The target was a DUF6817 domain-containing protein from a Chloroflexota bacterium, and the sequence used may be just one domain of it. The site combined helical surface with neighboring loops, offering a mix of small, hydrophobic and charged side chains.

Target sequence: MTNDTPRPVDALVDFLYSLGTAEIDHTGHDFLTHLRAVHDLLAEHHAGDELAAAGLFHSIYGTEKFQDFCLPLDRRQQVRELIGERAERIAWLNCIMDRSTLDAAVSAALAGEQHLAICDRDGNPPIAVTRKQLRDLAAVHLFDWLEQVERSEFGWDYRRSAYSEMARLVGADAQALHAKVFAREPQDSAQSAAGS

The starting design was a helical minibinder of 82 residues: SIKKEIKKILIKMIKILLKKAKNKKFLEKFLRRIGKAFSTKFKFKKYKNAIRVFLYQFGRSGNEEFKKLADKIEKLLKKSEK

Structure prediction before any mutation:
């Protein structure tokens, strides 16, 4: 069995479609398109096949708003068989984490702290992460946001400092994408100086 | 109260770290966050996990006074969850 090598992306997408109802509506198609686009952004920016698969599956265990295309947490072994153990751990952390603890861990890593951890949302003890694991998680989480920020109801200011720090932790390719995406932010609906 | 005692201990720990740490900006940012955490009961509940992450990051220092303070906060956090 494949331990850490993801299945081909088309097989993974087929699996995600199979989690939906027999008739997938417009919202479901938009969500699956988003998942594929996160995969493709990570692949295009040299994150590797594992992170790209983690990006595709970044919501696989659900959030409060995602129910049609997810699995319960007791099905983690099935996901490991599809995307590998390292990719599955990143997707799992993205699903369960308290996002504020990711933000704090990223800030700490940038400040040179050696002992890094994040927490879930259920009060369990902190989950230790290496700098590489944190960087990989930050990459998936950042690219998820960069894919959707222009159309998100949360707007460009949602966790702006945190996403900027994630880009810094991940590296030059992430910083370049972050800058490219945020260059599209509207300056202001009010007019600039009349001199055009 | 348990919340007030946690705040006192966190401030003491941060002051110890600020004396010697290259990470002063992070610690000053965290000190401001604990001020926000203790301003209302709802903000304290939101920041409990940030306190746990802070203790994990710094509770492994070689400073024995710091370790004792970290252990005391962990006990108080468990008590506050009841």
């Amino acid at each position: 069995m494949t331990n850490d090598t993801p299945r081909p992306v088309d097989a993974l997408v087929d699996f995600l479609y199979s989690l939906g109802t027999a008739e997938i509506d417009h919202t479901g198609h938009d969500f699956l398109t988003h998942l594929r686009a996160v995969h493709d952004l990570l692949a295009e920016h040299h994150a590797g096949d594992e992170l790209a698969a983690a990006g595709l599956f970044h919501s696989i265990y659900g959030t409060e708003k995602f129910q049609d295309f997810c699995l319960p947490l007791d099905r983690r072994q099935q996901v490991r068989e599809l995307i590998g153990e390292r990719a599955e751990r990143i997707a799992w952390l993205n699903c369960i984490m308290d996002r504020s603890t990711l933000d704090a861990a990223v800030s700490a890593a940038l400040a040179g702290e050696q002992h890094l951890a994040i927490c879930d949302r259920d009060g369990n003890p902190p989950i230790a992460v290496t700098r590489k694991q944190l960087r990989d998680l930050a990459a998936v989480h950042l690219f998820d946001w960069l894919e959707q920020v222009e159309r998100s109801e949360f707007g460009w200011d949602y966790r702006r400092s945190a996403y900027s720090e994630m880009a810094r932790l991940v590296g030059a390719d992430a910083q370049a994408l972050h800058a490219k995406v945020f260059a599209r932010e509207p300056q202001d609906s009010a007019q600039s100086a009349a001199g055009s | 109260s348990i919340k007030k005692e946690i705040k006192k201990i966190l401030i003491k720990m941060i002051k110890i770290l600020l004396k010697k740490a290259k990470n002063k900006k992070f610690l000053e940012k965290f000190l401001r966050r604990i001020g926000k955490a203790f301003s209302t009961k709802f903000k304290f509940k939101k920041y409990k996990n940030a306190i746990r992450v802070f203790l994990y990051q710094f509770g492994r220092s070689g400073n024995e006074e710091f370790k004792k303070l970290a252990d005391k906060i962990e006990k108080l956090l468990k008590k506050s969850e009841k």

Every complex described here was modelled, so both structures and binding outcomes are predictions rather than measurements. Each mutant carried one replacement and was compared with the template, meaning the best design so far.

## Gln57Leu

Gln57Leu, in the binder's third helix, was disfavored by the calculation. Neither the starting design nor this mutant could be placed reliably on the target, so no contacts explained the difference. The starting design remained the template.

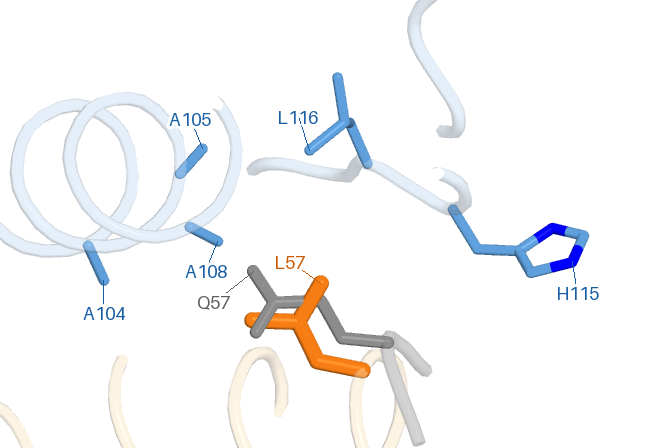
Gln57Leu near target Ala104, Ala105, Ala108, His115 and Leu116, with the old side chain gray, the new one orange and target residues blue. The close-ups each come from a single predicted structure, whose polar contacts are dashed; the text follows the consensus of the predictions, so the two can differ.

## Ala50Leu

With Ala50Leu, also in the third helix, the modelled interface improved. The binder now took up a credible position, with Leu50 resting against target Ser100 and Thr101. Leucine probably reached a surface that alanine's methyl group could not. This mutant became the template.

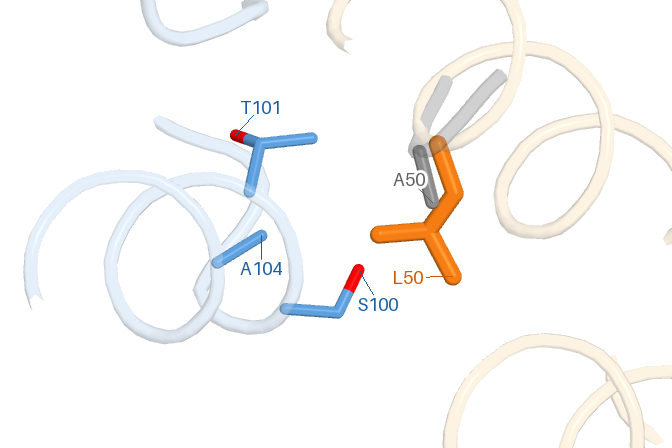
Ala50Leu beside target Ser100, Thr101 and Ala104.

## Gln57Ile

The calculation strongly favored Gln57Ile, which joined Leu50 in the template. Glutamine had only grazed target Ala105, Ala108 and His115, whereas isoleucine lay against Glu113, presumably along its nonpolar stem. Binder Phe30 gained contact with target Ala104, Tyr56 with Ala128, and Lys46 formed a salt bridge to Asp98, although binder Asn23 lost its hydrogen bond to Glu113.

The branched side chain may have seated the helix better. Leucine had been tried here only before Leu50 arrived, so the two were never directly compared.

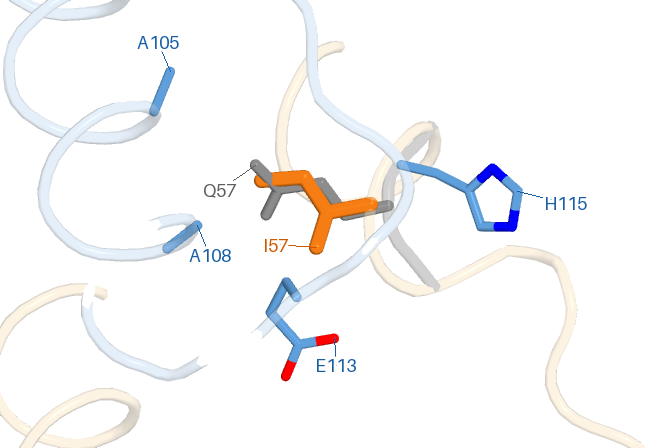
Gln57Ile with target Ala105, Ala108, Glu113 and His115.

## Asn49Lys

Asn49Lys made the modelled interface deteriorate sharply. From the third helix, asparagine had hydrogen-bonded to target Asp98 and the backbone of Asp120 while touching Cys119. With lysine, the binder had no dependable placement. Even beside acidic residues, a long cation apparently could not replace a short amide's geometry.

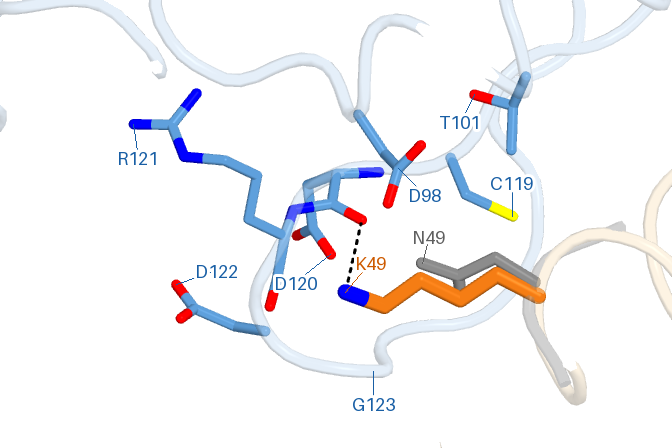
Asn49Lys among target Asp98, Thr101, Cys119 and Asp120.

## Lys29Gln

Lys29Gln, in the second helix, was disfavored. Lysine had made a hydrogen bond to target Ser161 and a salt bridge to Glu165, while glutamine, shorter and neutral, found no lasting partner. Binder Arg52 gained hydrogen bonds to the backbone of target Gly123 and Asn124, but these evidently did not compensate.

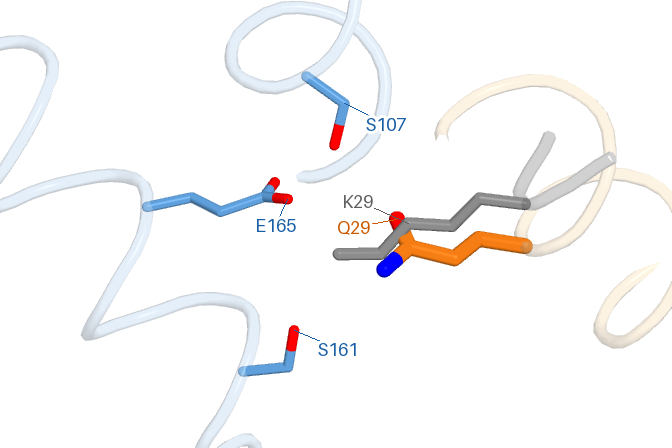
Lys29Gln with target Ser107, Ser161 and Glu165.

## Ile6Phe

The calculation heavily disfavored Ile6Phe in the first helix. Neither side chain consistently touched the target. The salt bridge from binder Lys46 to target Asp98 disappeared, but the contacts hardly explained so large a decline. The ring may have disturbed the binder's own packing.

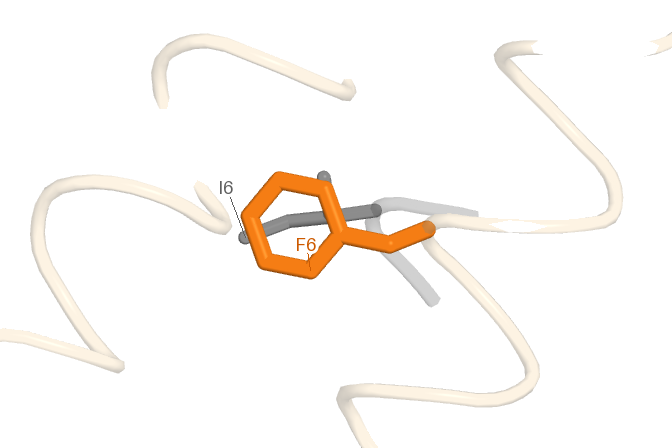
Ile6Phe, with no target residue close enough to draw.

## Phe66Tyr

The modelled interface deteriorated with Phe66Tyr, in the fourth helix. Neither ring engaged the target. Binder Arg52, Tyr56 and Ile57 picked up contacts while Lys46 lost Asp98, so any effect of the added hydroxyl was probably indirect.

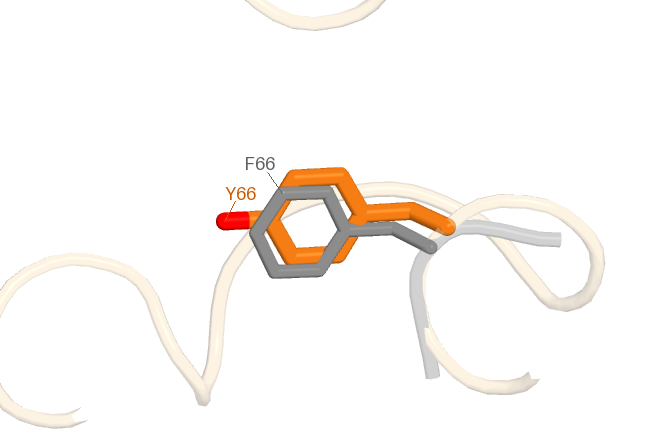
Phe66Tyr, with no target residue near enough to show.

## Phe58Tyr

Phe58Tyr, in the third helix, was strongly disfavored. Phenylalanine had leaned on target Glu113; tyrosine made no stable contact, and the binder shifted on the target. The original arrangement may have lacked room or a polar partner for the hydroxyl.

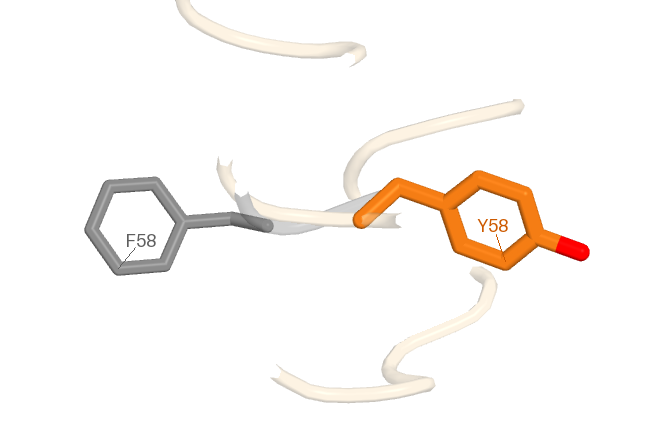
Phe58Tyr, with the old binder overlaid on the new pose and no target residue close enough to draw.

## Arg33Tyr

Arg33Tyr caused the modelled interface to deteriorate. This second-helix arginine had lain across target Asp103 and Ala104, hydrogen-bonded to Ser107 and formed a salt bridge with Glu165. Tyrosine, rigid and uncharged, held none of these, and binder Lys29, Phe30 and Lys46 also lost contacts.

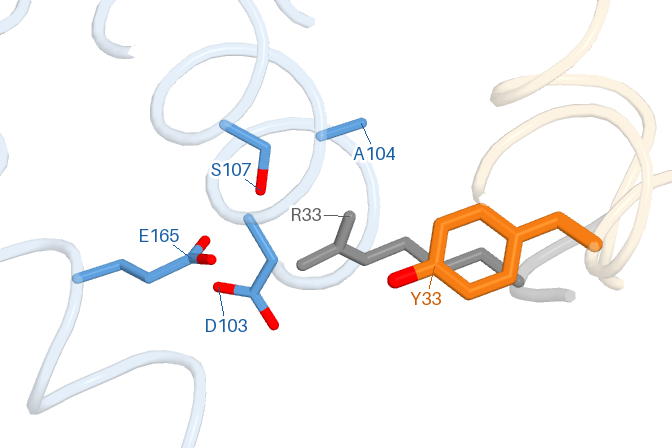
Arg33Tyr with target Asp103, Ala104, Ser107 and Glu165.

## Arg60Lys

The calculation disfavored Arg60Lys, in the loop after the third helix. Both side chains touched target His115, but farther off, binder Arg33 lost its salt bridge to Glu165, as did Lys46 to Asp98. Arginine's flat guanidinium group may have suited the histidine ring better.

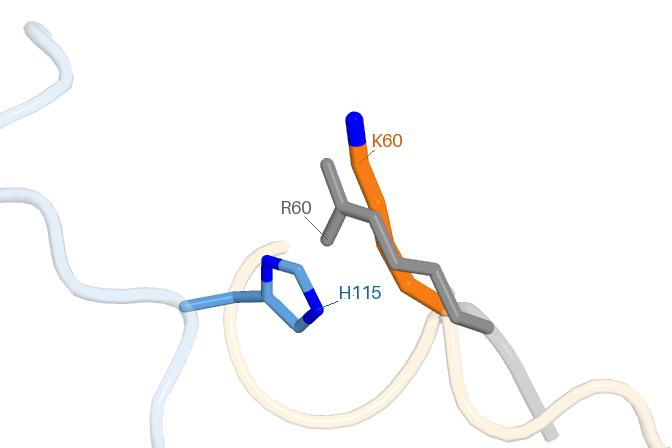
Arg60Lys beside target His115.

## Arg33Gln

Arg33Gln was disfavored by the calculation. Glutamine kept none of arginine's contacts with target Asp103, Ala104, Ser107 or Glu165, and binder Lys29, Phe30 and Lys46 suffered the same losses as with tyrosine. Hydrogen-bonding ability seemed insufficient without reach and charge.

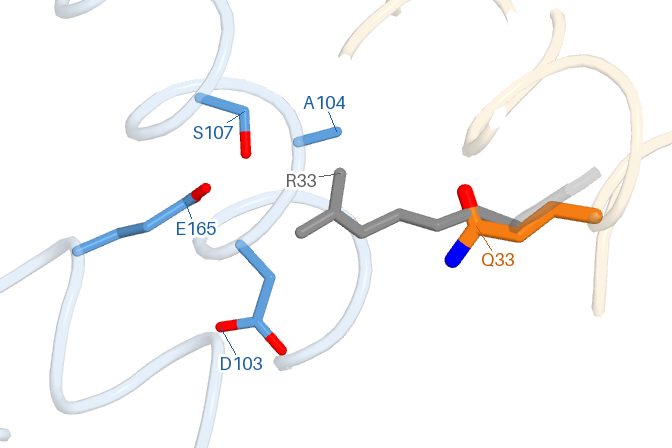
Arg33Gln near target Asp103, Ala104, Ser107 and Glu165.

## Arg33Lys

With Arg33Lys, the modelled interface deteriorated. Lysine preserved the charge but only brushed target Asp103 and Ala104, and made no bond to Ser107 or Glu165. Together, the replacements at this position suggested that arginine's length and broad, charged tip were needed to span the serine and glutamate.

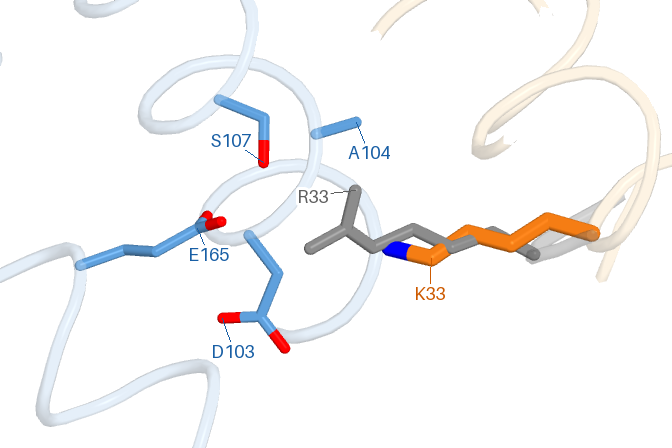
Arg33Lys alongside target Asp103, Ala104, Ser107 and Glu165.

## Leu50Ala

Leu50Ala, a return to the starting residue, was heavily disfavored. Alanine lost leucine's hold on target Ser100 and Thr101, and binder Lys29, Phe30 and Arg33 shed contacts too. Leucine therefore still mattered with Ile57 present, perhaps by steadying both contacting helices.

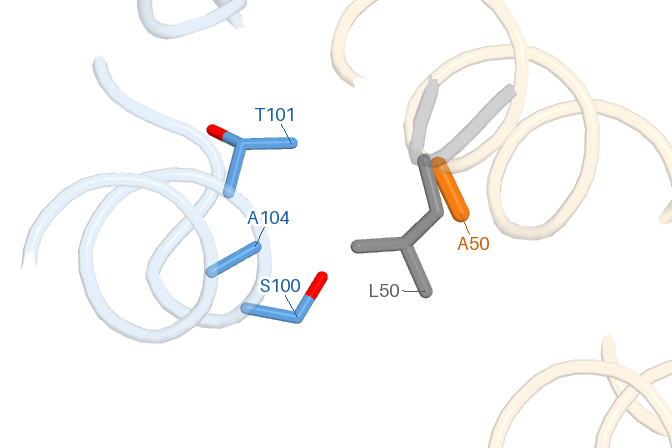
Leu50Ala with target Ser100, Thr101 and Ala104.

## Val53Ser

The modelled interface deteriorated markedly with Val53Ser, in the third helix. Valine had nestled against target Thr101 and Ile118, while serine retained only Thr101. Binder Phe26 also came away from Ser107 and Ala108. A small polar group probably left the hydrophobic Ile118 poorly covered.

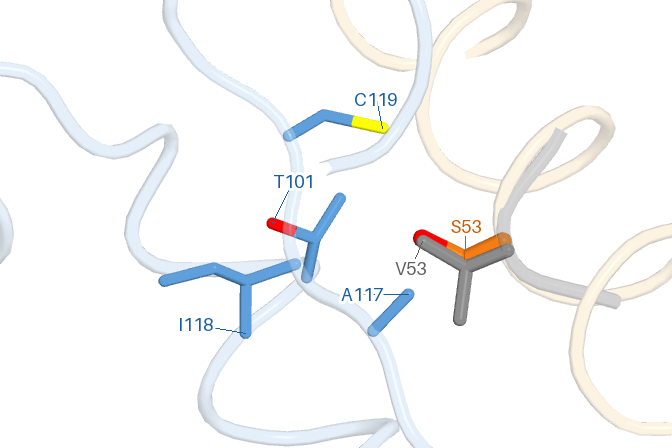
Val53Ser among target Thr101, Ala117, Ile118 and Cys119.

## Phe26Ile

Phe26Ile, in the second helix, was disfavored. Isoleucine touched the same target residues, Ser107, Ala108 and Ala111, yet binder Lys29, Arg33 and Lys46 lost contacts. A broad ring may have covered this patch of small side chains more fully.

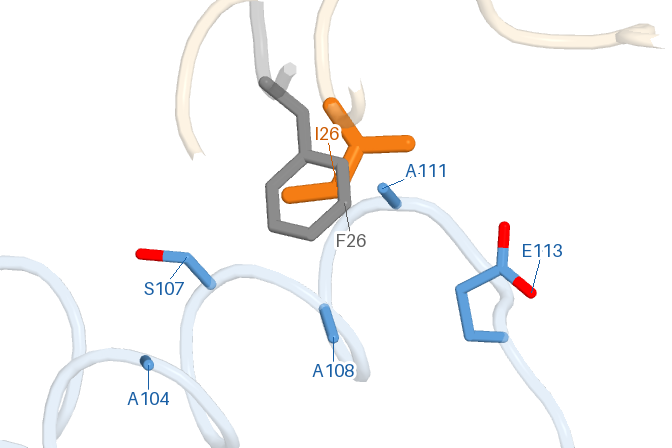
Phe26Ile against target Ser107, Ala108 and Ala111.

## Phe30Trp

Phe30Trp led to a steep deterioration of the modelled interface. Both rings met target Ala104, but with tryptophan, binder Lys29 lost Ser161 and Arg33 lost Asp103 and Ser107. The larger ring may have nudged the second helix away from its polar partners.

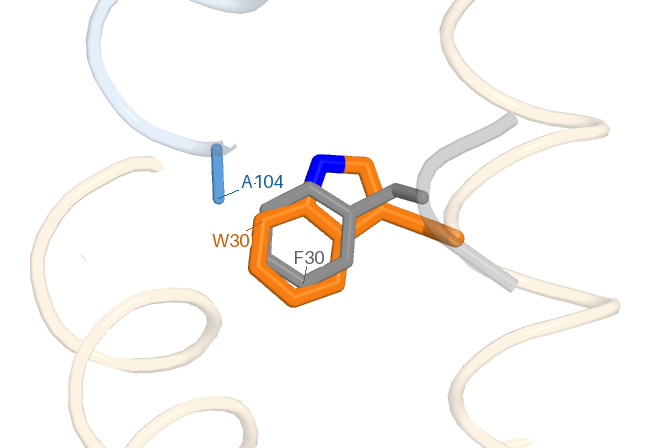
Phe30Trp beside target Ala104.

## Phe58Ile

The calculation disfavored Phe58Ile. Isoleucine stayed against target Glu113, and binder Ile57 even gained contact with Ala108, so the contacts offered no clear explanation. With tyrosine also faring worse, this position seemed to prefer a plain nonpolar ring.

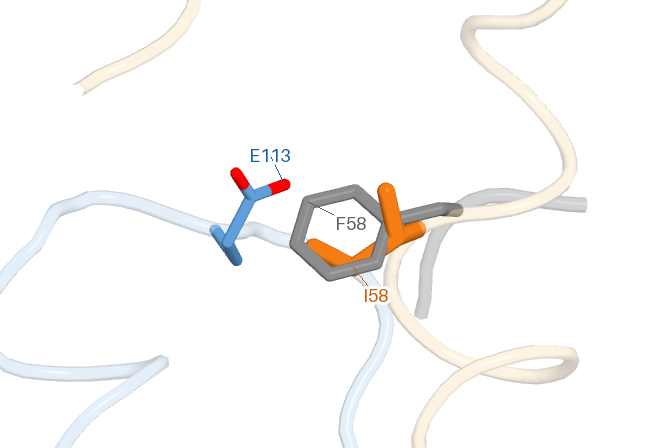
Phe58Ile beside target Glu113.

## What the predictions favor

The best design carried Ala50Leu and Gln57Ile. It was strongly favored over the starting design, and its interface was predicted with confidence.

Final sequence: SIKKEIKKILIKMIKILLKKAKNKKFLEKFLRRIGKAFSTKFKFKKYKNLIRVFLYIFGRSGNEEFKKLADKIEKLLKKSEK

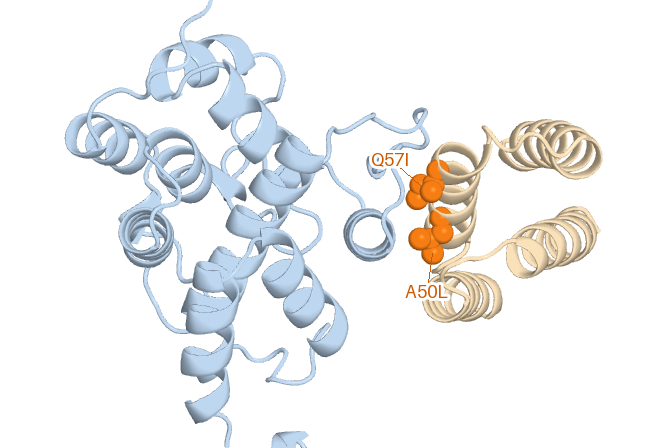
The final complex, with the target pale blue, the binder pale orange and side chains differing from the start shown as orange spheres.

The predictions favored hydrophobic side chains along the binder's third helix: Leu50 against target Ser100 and Thr101, Val53 against Thr101 and Ile118, and Ile57 and Phe58 against Glu113. Beside them, the short amide of Asn49 suited Asp98 and the Asp120 backbone, and Arg60 suited His115.

Other contacts were never tested by replacement. Binder Tyr56 covered target His115, Leu116, Ala117 and Ala128, Arg52 touched Pro126, and Lys46 formed salt bridges with Glu64 and Asp98.

On the second helix, the predictions favored phenylalanine at positions 26 and 30, over the target's small residues from Ala104 to Ala111. They also favored long, positive side chains facing Glu165, with Lys29 additionally reaching Ser161 and Arg33 reaching Ser107.

The changes to avoid, by these calculations, were shrinking Leu50 or Val53, enlarging Phe30, lengthening Asn49 to lysine, neutralizing Lys29, and trading arginine for lysine or phenylalanine for isoleucine or tyrosine at the positions tried. Even away from the target, added bulk at binder positions 6 and 66 was disfavored.